# Fitting a helical minibinder to ribosomal protein bS16

The starting design was a minibinder of 64 residues, modelled against bS16, a protein of the bacterial small ribosomal subunit. All structures, and the effect of every sequence change, were inferred by computation rather than measured.

Target sequence: MSVRIRLTKVGKKHQVSFRIVAQDAKSKRDGKFLENLGFYNPHAKPELKIKDDRMNFWILRGAKPTEAVTKLLSELNDKRRTTNAKPEEKSSIRP

Starting binder sequence: PSPTDRVADRLDAYYDEFGDEDMAELLAAKYIIDSLLTGSPEEGLELFLKVYDKTVAESRAAMQ

Predicted complex (target, then binder):
Amino acid sequence: MSVRIRLTKVGKKHQVSFRIVAQDAKSKRDGKFLENLGFYNPHAKPELKIKDDRMNFWILRGAKPTEAVTKLLSELNDKRRTTNAKPEEKSSIRP
Amino acid sequence: PSPTDRVADRLDAYYDEFGDEDMAELLAAKYIIDSLLTGSPEEGLELFLKVYDKTVAESRAAMQ
């Protein structure tokens, strides 16, 4: 079984959101999946929640993230670090 | 019409015209990343639209 970690679109018109899922590579894009690994919440303050331990579990079993998911995971590390460290906007003039 | 709804409509249109799931997924990731980085789905949408228009133009050219 070949497993991909994919970004999928879910929900109805006017209430669309996105999930990151572990899915059999043979499955339809927005079809059946093996496990939900994350969810994008666009409302008010946009937020992407990732189940890191489940993500790592699938990757260790040979699941392959798509390029899209790889970019998301990379940017989440930078975003999380920046948010945790507090922006330095008060300290200087931004170029 | 929320920024996320507008993005979803564009992703559906892209799937309908080109059938390229991988590119549509990349476009969706672009929107999510920019909305998170700016804290603004509205700015994420603006940045998404620029890349979307370019991607559609390139994909149409490739169909020629």
């Amino acid at each position: 079984m070949s497993v991909r970690i994919r970004l999928t679109k879910v929900g109805k018109k006017h209430q669309v959101s996105f999930r990151i899922v572990a899915q059999d590579a043979k499955s339809k894009r927005d079809g059946k999946f093996l496990e939900n690994l994350g969810f994008y919440n666009p409302h008010a303050k946009p937020e992407l929640k990732i189940k890191d331990d489940r993500m790592n579990f699938w990757i260790l079993r040979g699941a392959k993230p798509t390029e899209a998911v790889t970019k998301l995971l990379s940017e989440l590390n930078d975003k999380r670090r920046t948010t945790n460290a507090k922006p330095e906007e008060k300290s200087s003039i931004r170029p | 019409p929320s920024p996320t709804d507008r993005v979803a409509d564009r992703l559906d249109a892209y799937y309908d015209e080109f059938g390229d799931e991988d590119m549509a997924e990349l476009l969706a990731a672009k929107y999510i990343i920019d909305s998170l980085l700016t804290g603004s789905p509205e700015e994420g949408l603006e940045l998404f639209l620029k890349v979307y228009d370019k991607t559609v133009a390139e994909s149409r050219a490739a169909m020629q």

On the binder's first helix, T4 and A8 lay against target V16, D5 hydrogen-bonded to target H14, and D12 formed a salt bridge with target K9. On its second helix, E25 hydrogen-bonded to target L7 and T66, A28 and I32 met target F18, and S35 and L36 met target Y40. Binder I33 rested on a target helix at K71, L72 and E75.

## The nonpolar face around target F18

Trial 1 changed A to L at position 28 and I to Y at position 33. Introduced together, these replacements were a predicted improvement for binding. Binder L28 kept alanine's contact with target F18, offering the ring a larger nonpolar surface. Binder Y33 left target K71 and L72, kept E75 and reached L76. Nearby, binder Y31 gained a hydrogen bond to target Y40. Either replacement may have improved the fit, and both were carried forward.

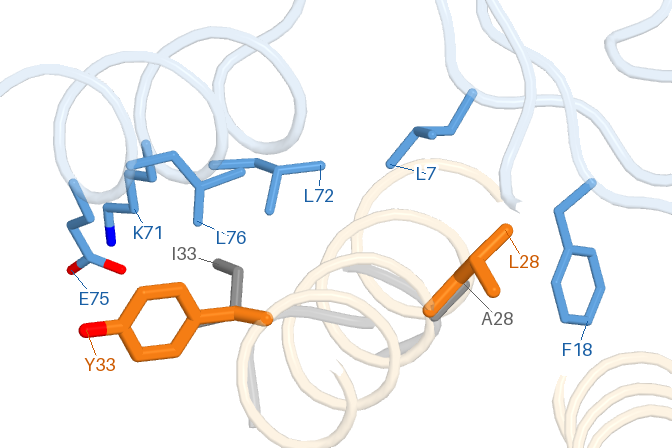
Binder A to L at position 28 and I to Y at position 33 beside target F18, E75 and L76, with old side chains gray, new ones orange and target residues blue. Throughout, dashed lines are the polar contacts of just the one model drawn; the text follows the consensus of the predictions, so the two can differ.

Trial 2 changed A to V at position 8 and E to K at position 21. Following these replacements, the target was predicted to be bound far worse than by the best design so far. Binder V8 kept target K9 and F18 but lost V16. Binder E21 had lain against target R29, whereas lysine put a positive charge near target R6. Charge repulsion and valine's branched shape could both have contributed.

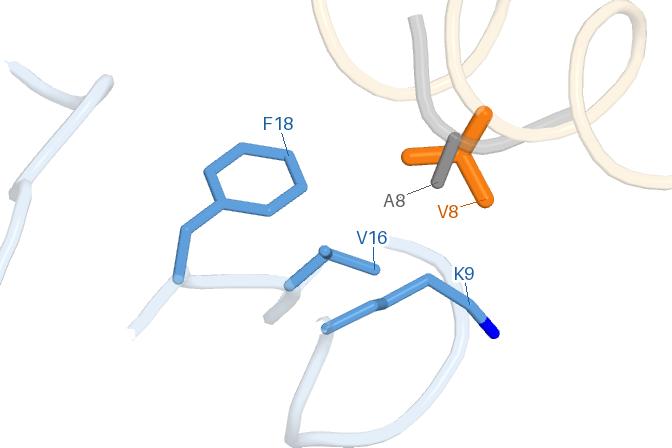
Binder A to V at position 8, with target K9, V16 and F18.

Trial 3 combined A to F at position 8, I to V at position 32 and L to F at position 37. In the prediction, this made the design bind far worse. Each new side chain kept the old partners, and binder V32 added target F18 to Y40 and L72. Elsewhere, binder V7 left target F18 and binder Y31 lost its hydrogen bond, but these modest shifts did not readily explain so large a decline.

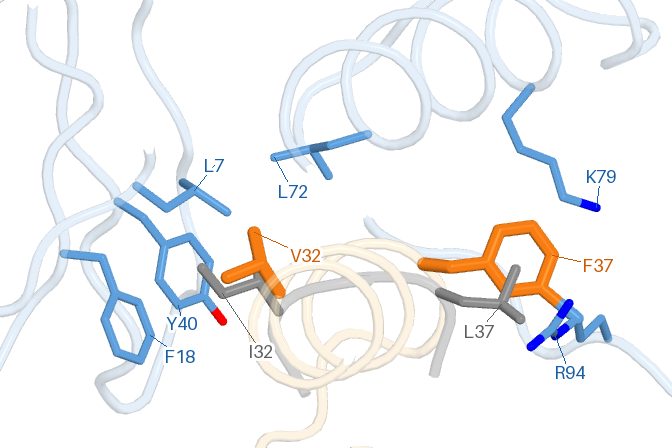
Binder I to V at position 32 and L to F at position 37, with target F18, Y40, L72 and K79.

## The flanks at target K9 and P46

Trial 4 changed D to E at position 5, D to H at position 12 and L to V at position 36. With these introduced, predicted affinity fell sharply. The binder took a different pose: its E5 had no steady partner, its H12 lay on target P46, and its V36 met target I5, I59, K64 and P65 instead of the patch around L48. Histidine is mostly uncharged, so losing the salt bridge to target K9 may have freed the binder to move.

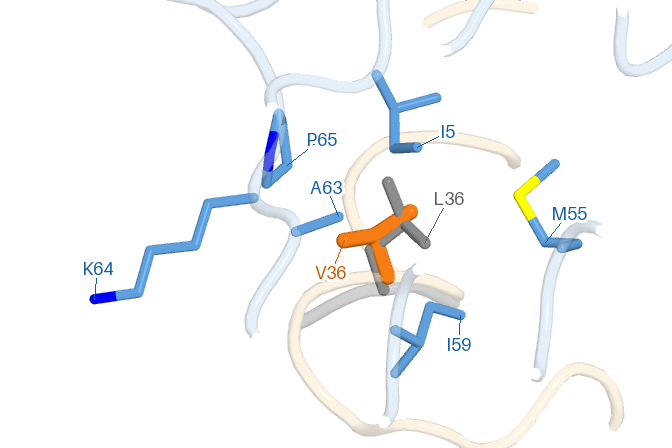
Binder L to V at position 36, with the old binder laid onto the new pose near target I5, I59, K64 and P65.

Trial 5 changed A to V at position 8, L to F at position 28 and S to I at position 40. This variant showed much poorer predicted binding. It could not be placed reliably, so its contacts were unknown. Binder A8 and L28 had both touched target F18, and enlarging both may have crowded that ring. Binder S40, in a loop, had only grazed target P46.

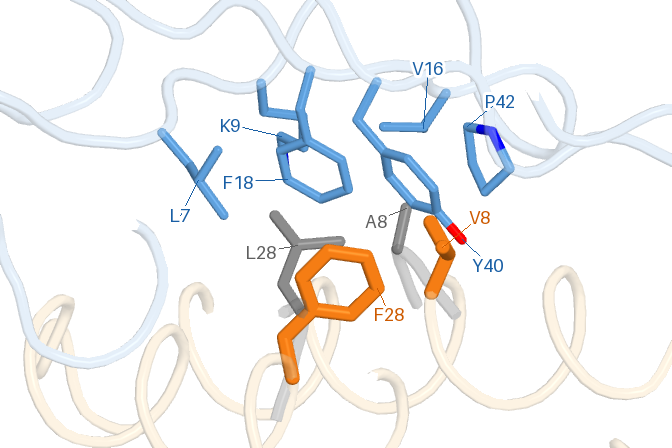
Binder A to V at position 8 and L to F at position 28, with target K9, V16 and F18.

Trial 6 modelled D to I at position 12, L to F at position 28 and S to E at position 40, which appeared to impair binding severely. No dependable arrangement emerged. Isoleucine could not replace aspartate's charge beside target K9, and phenylalanine again added a rigid ring where leucine had fitted against target F18. Either was a plausible cause.

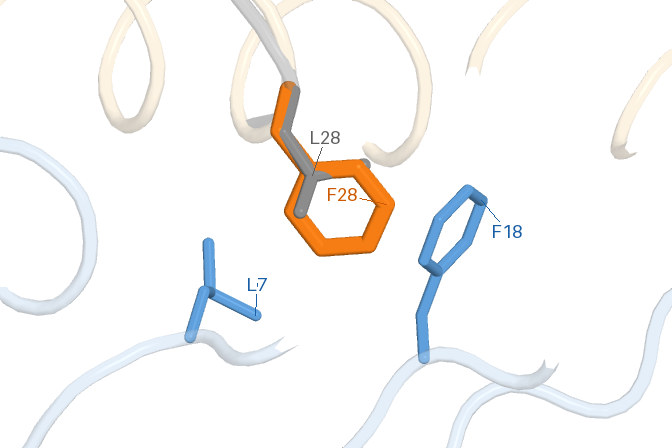
Binder L to F at position 28, laid onto the earlier design's pose beside target L7 and F18.

Trial 7 brought in A to E at position 8, L to V at position 37 and P to K at position 41. Together they were a large setback for predicted binding. Binder E8 formed a salt bridge with target K9 and hydrogen-bonded to the backbone of target H14, while binder K41 bonded to the backbone of target P42. However, binder D5 lost its own bond to that H14 backbone, binder T4 left target V16, and binder V37 scarcely reached target K79. The new polar contacts may have displaced more useful ones.

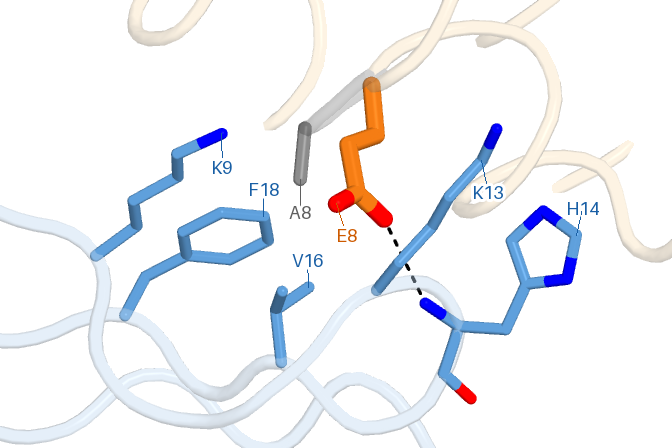
Binder A to E at position 8, with target K9, K13, H14 and V16.

Trial 8 changed D to E at position 5, L to I at position 36 and L to V at position 37. Afterwards, the target was expected to be bound better than by the best design so far. Binder E5 hydrogen-bonded to target H14, though no longer to its backbone. Binder I36 kept target P46, E47, L48 and L76 but left Y40, and binder V37 stayed on target K79. These conservative replacements may have refined the fit, although the contacts showed no clear cause. All three were carried forward. Two had already appeared in losing trials, a reminder that a group's outcome need not apply to each member.

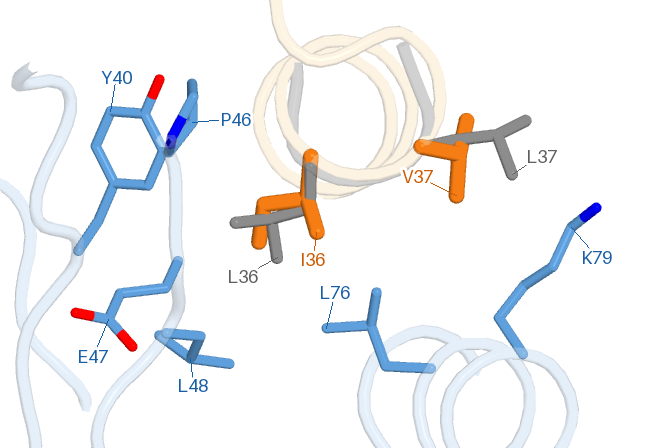
Binder L to I at position 36 and L to V at position 37, with target P46, L48, L76 and K79.

## The surface around target V16 and Y40

Trial 9 changed T to D at position 4, D to S at position 9 and D to N at position 16. The design was computed to bind about as well as before. Binder D4 kept target F18 and exchanged V16 for P42. Binder positions 9 and 16 had no steady target contact before or after, consistent with the neutral result. These replacements were not kept.

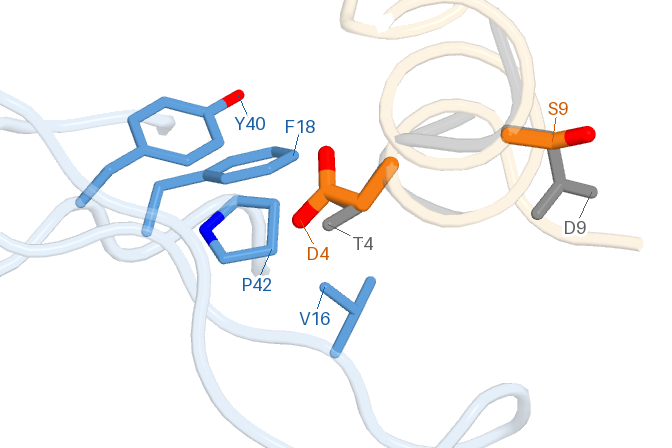
Binder T to D at position 4 and D to S at position 9, with target V16, F18 and P42.

Trial 10 changed A to V at position 8, E to R at position 21 and S to P at position 35. With these in place, predicted affinity dropped steeply, and the binder's placement became uncertain. Binder S35 had hydrogen-bonded to target Y40, but proline lacks a hydroxyl and tends to break helices. Arginine also reversed the binder's charge beside target R29. Both changes may have hurt, as may the valine.

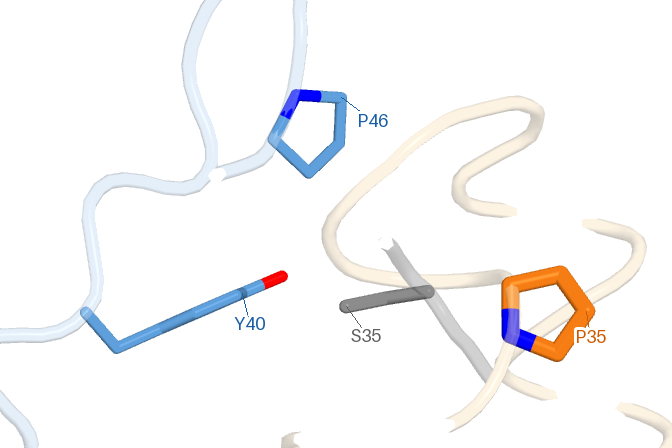
Binder S to P at position 35, laid onto the earlier design's pose beside target Y40 and P46.

Trial 11 changed T to V at position 4, L to M at position 28 and Y to F at position 33. The variant showed essentially unchanged predicted binding and was set aside. Binder V4 added target Y40 and P42, and the flexible binder M28 reached target L7 and T8 as well as F18, so wider contact brought no net benefit. Binder F33 kept target E75 and L76, suggesting that tyrosine's hydroxyl was dispensable there.

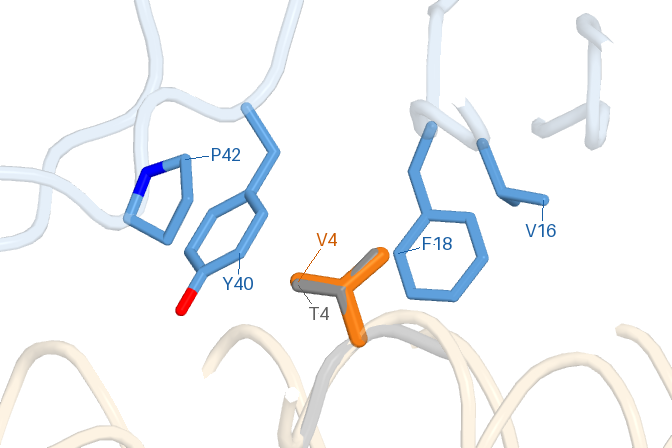
Binder T to V at position 4, with target V16, F18, Y40 and P42.

## The binder's second helix and its neighbours

Trial 12 modelled A to L at position 24, E to M at position 25 and L to F at position 26, which appeared to weaken binding greatly. No trustworthy pose resulted. Binder A24 had brushed target R29, and binder L26 had rested on target E67 and A68. Binder E25 had hydrogen-bonded to target T66 and the L7 backbone. Methionine is a poor substitute for that carboxylate, a plausible reason for the loss, though two bulkier neighbours arrived with it.

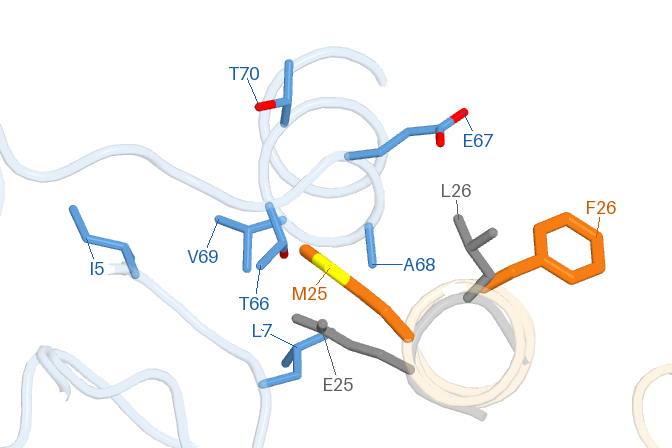
Binder E to M at position 25 and L to F at position 26, laid onto the earlier design's pose beside target L7, T66, E67 and A68.

Trial 13 introduced L to W at position 28, I to Y at position 32 and G to W at position 39. They were a major predicted setback for binding, and left the binder without a reliable position. Binder L28 had fitted against target F18, and binder I32 against target Y40 and L72, where large rings may not have had room. Replacing the glycine near target P46 could also have strained the binder's loop.

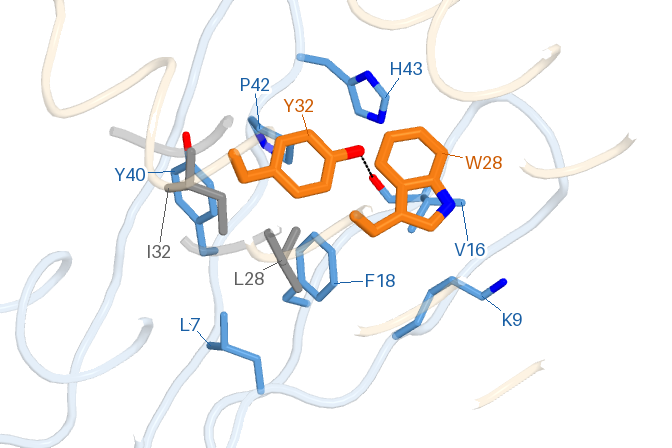
Binder L to W at position 28 and I to Y at position 32, with target L7, F18 and Y40.

Trial 14 changed T to D at position 4, D to S at position 9 and D to L at position 34. Following these replacements, the target was predicted to be bound better than by the best design so far, and all three were carried forward. Binder D4 again traded target V16 for P42, while binder positions 9 and 34 made no steady target contact in either form. The neutral trial 9 shared the first two replacements, which pointed to binder L34, or to retaining binder D16. Leucine favors helices more than aspartate does and may have steadied the second helix, but the contacts did not explain the gain.

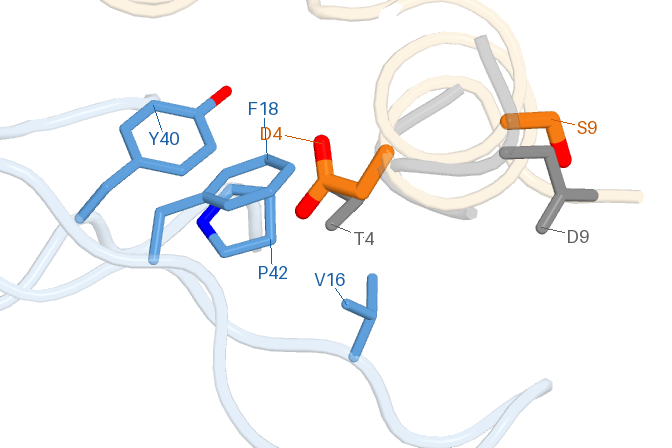
Binder T to D at position 4 and D to S at position 9, with target V16, F18, Y40 and P42.

Trial 15 changed L to F at position 26, K to N at position 30 and I to L at position 32. In the model, this made the design bind far worse, with no dependable contacts to inspect. Binder I32 had nestled among target F18, Y40 and L72, where even different branching might matter. Alternatively, phenylalanine may have crowded target E67 and A68, or asparagine weakened the binder's helix.

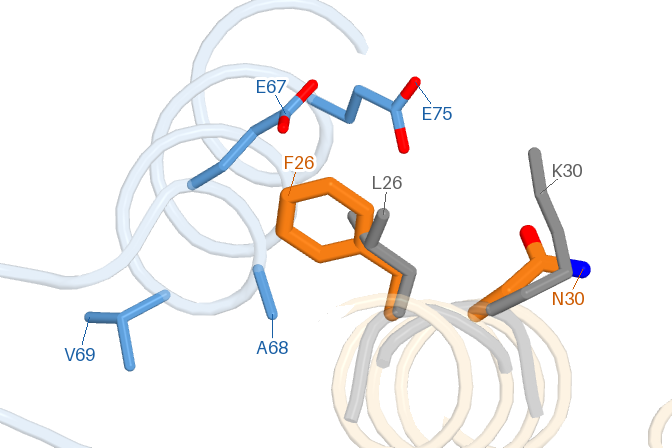
Binder L to F at position 26 and K to N at position 30, laid onto the earlier design's pose beside target E67, A68 and E75.

Trial 16 changed A to P at position 8, E to L at position 21 and S to A at position 35. The variant showed far poorer computed binding. Binder P8 exchanged target K9 for F18 and may have distorted the first helix. Binder L21 and A35 still touched target R29 and Y40, respectively, but the hydrogen bonds to both were gone, which could also have contributed.

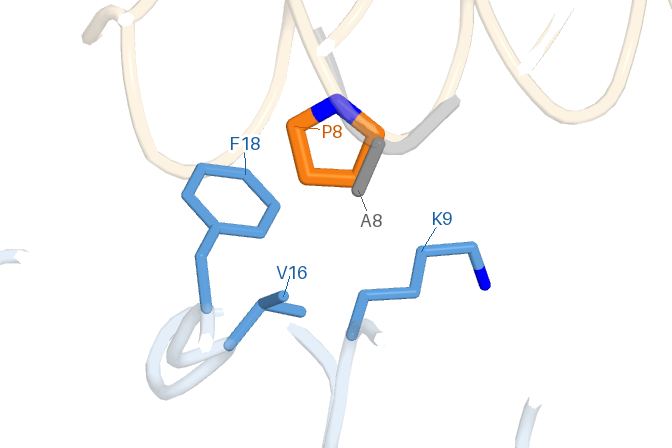
Binder A to P at position 8, with target K9, V16 and F18.

## The whole interface

The best design overall came from trial 14 and included the replacements from trials 1 and 8. It was predicted to bind far better than the starting design, with a confidently modelled interface.

Final binder sequence: PSPDERVASRLDAYYDEFGDEDMAELLLAKYIYLSIVTGSPEEGLELFLKVYDKTVAESRAAMQ

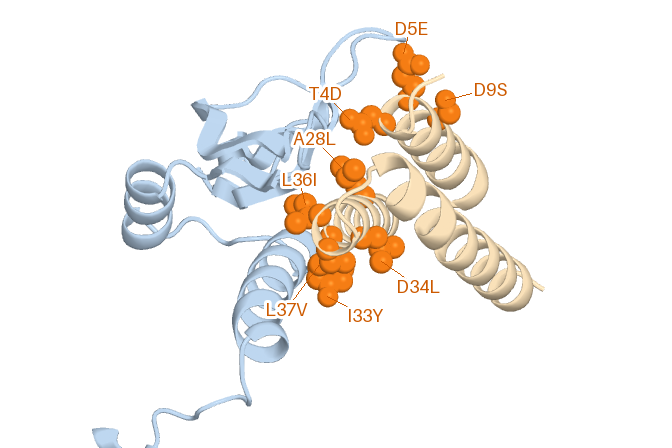
The whole final complex, with the target pale blue, the binder pale orange and side chains that differ from the start as orange spheres.

Because every trial combined replacements, preferences at single positions remained inferences. The predictions favored a nonpolar second helix, with leucine or methionine at position 28 against target F18, isoleucine at 32 between target Y40 and L72, and an aromatic ring at 33 over target E75 and L76. Binder I36 and V37 extended that face to target L48 and K79. Around it, they favored a small alanine at 8, acidic side chains at 12, 21 and 25 facing target K9 and R29, and serine at 35 to bond with target Y40. They disfavored combinations that enlarged position 8, put aromatic rings at 26, 28 or 32, removed those acidic groups, or placed proline at 8 or 35.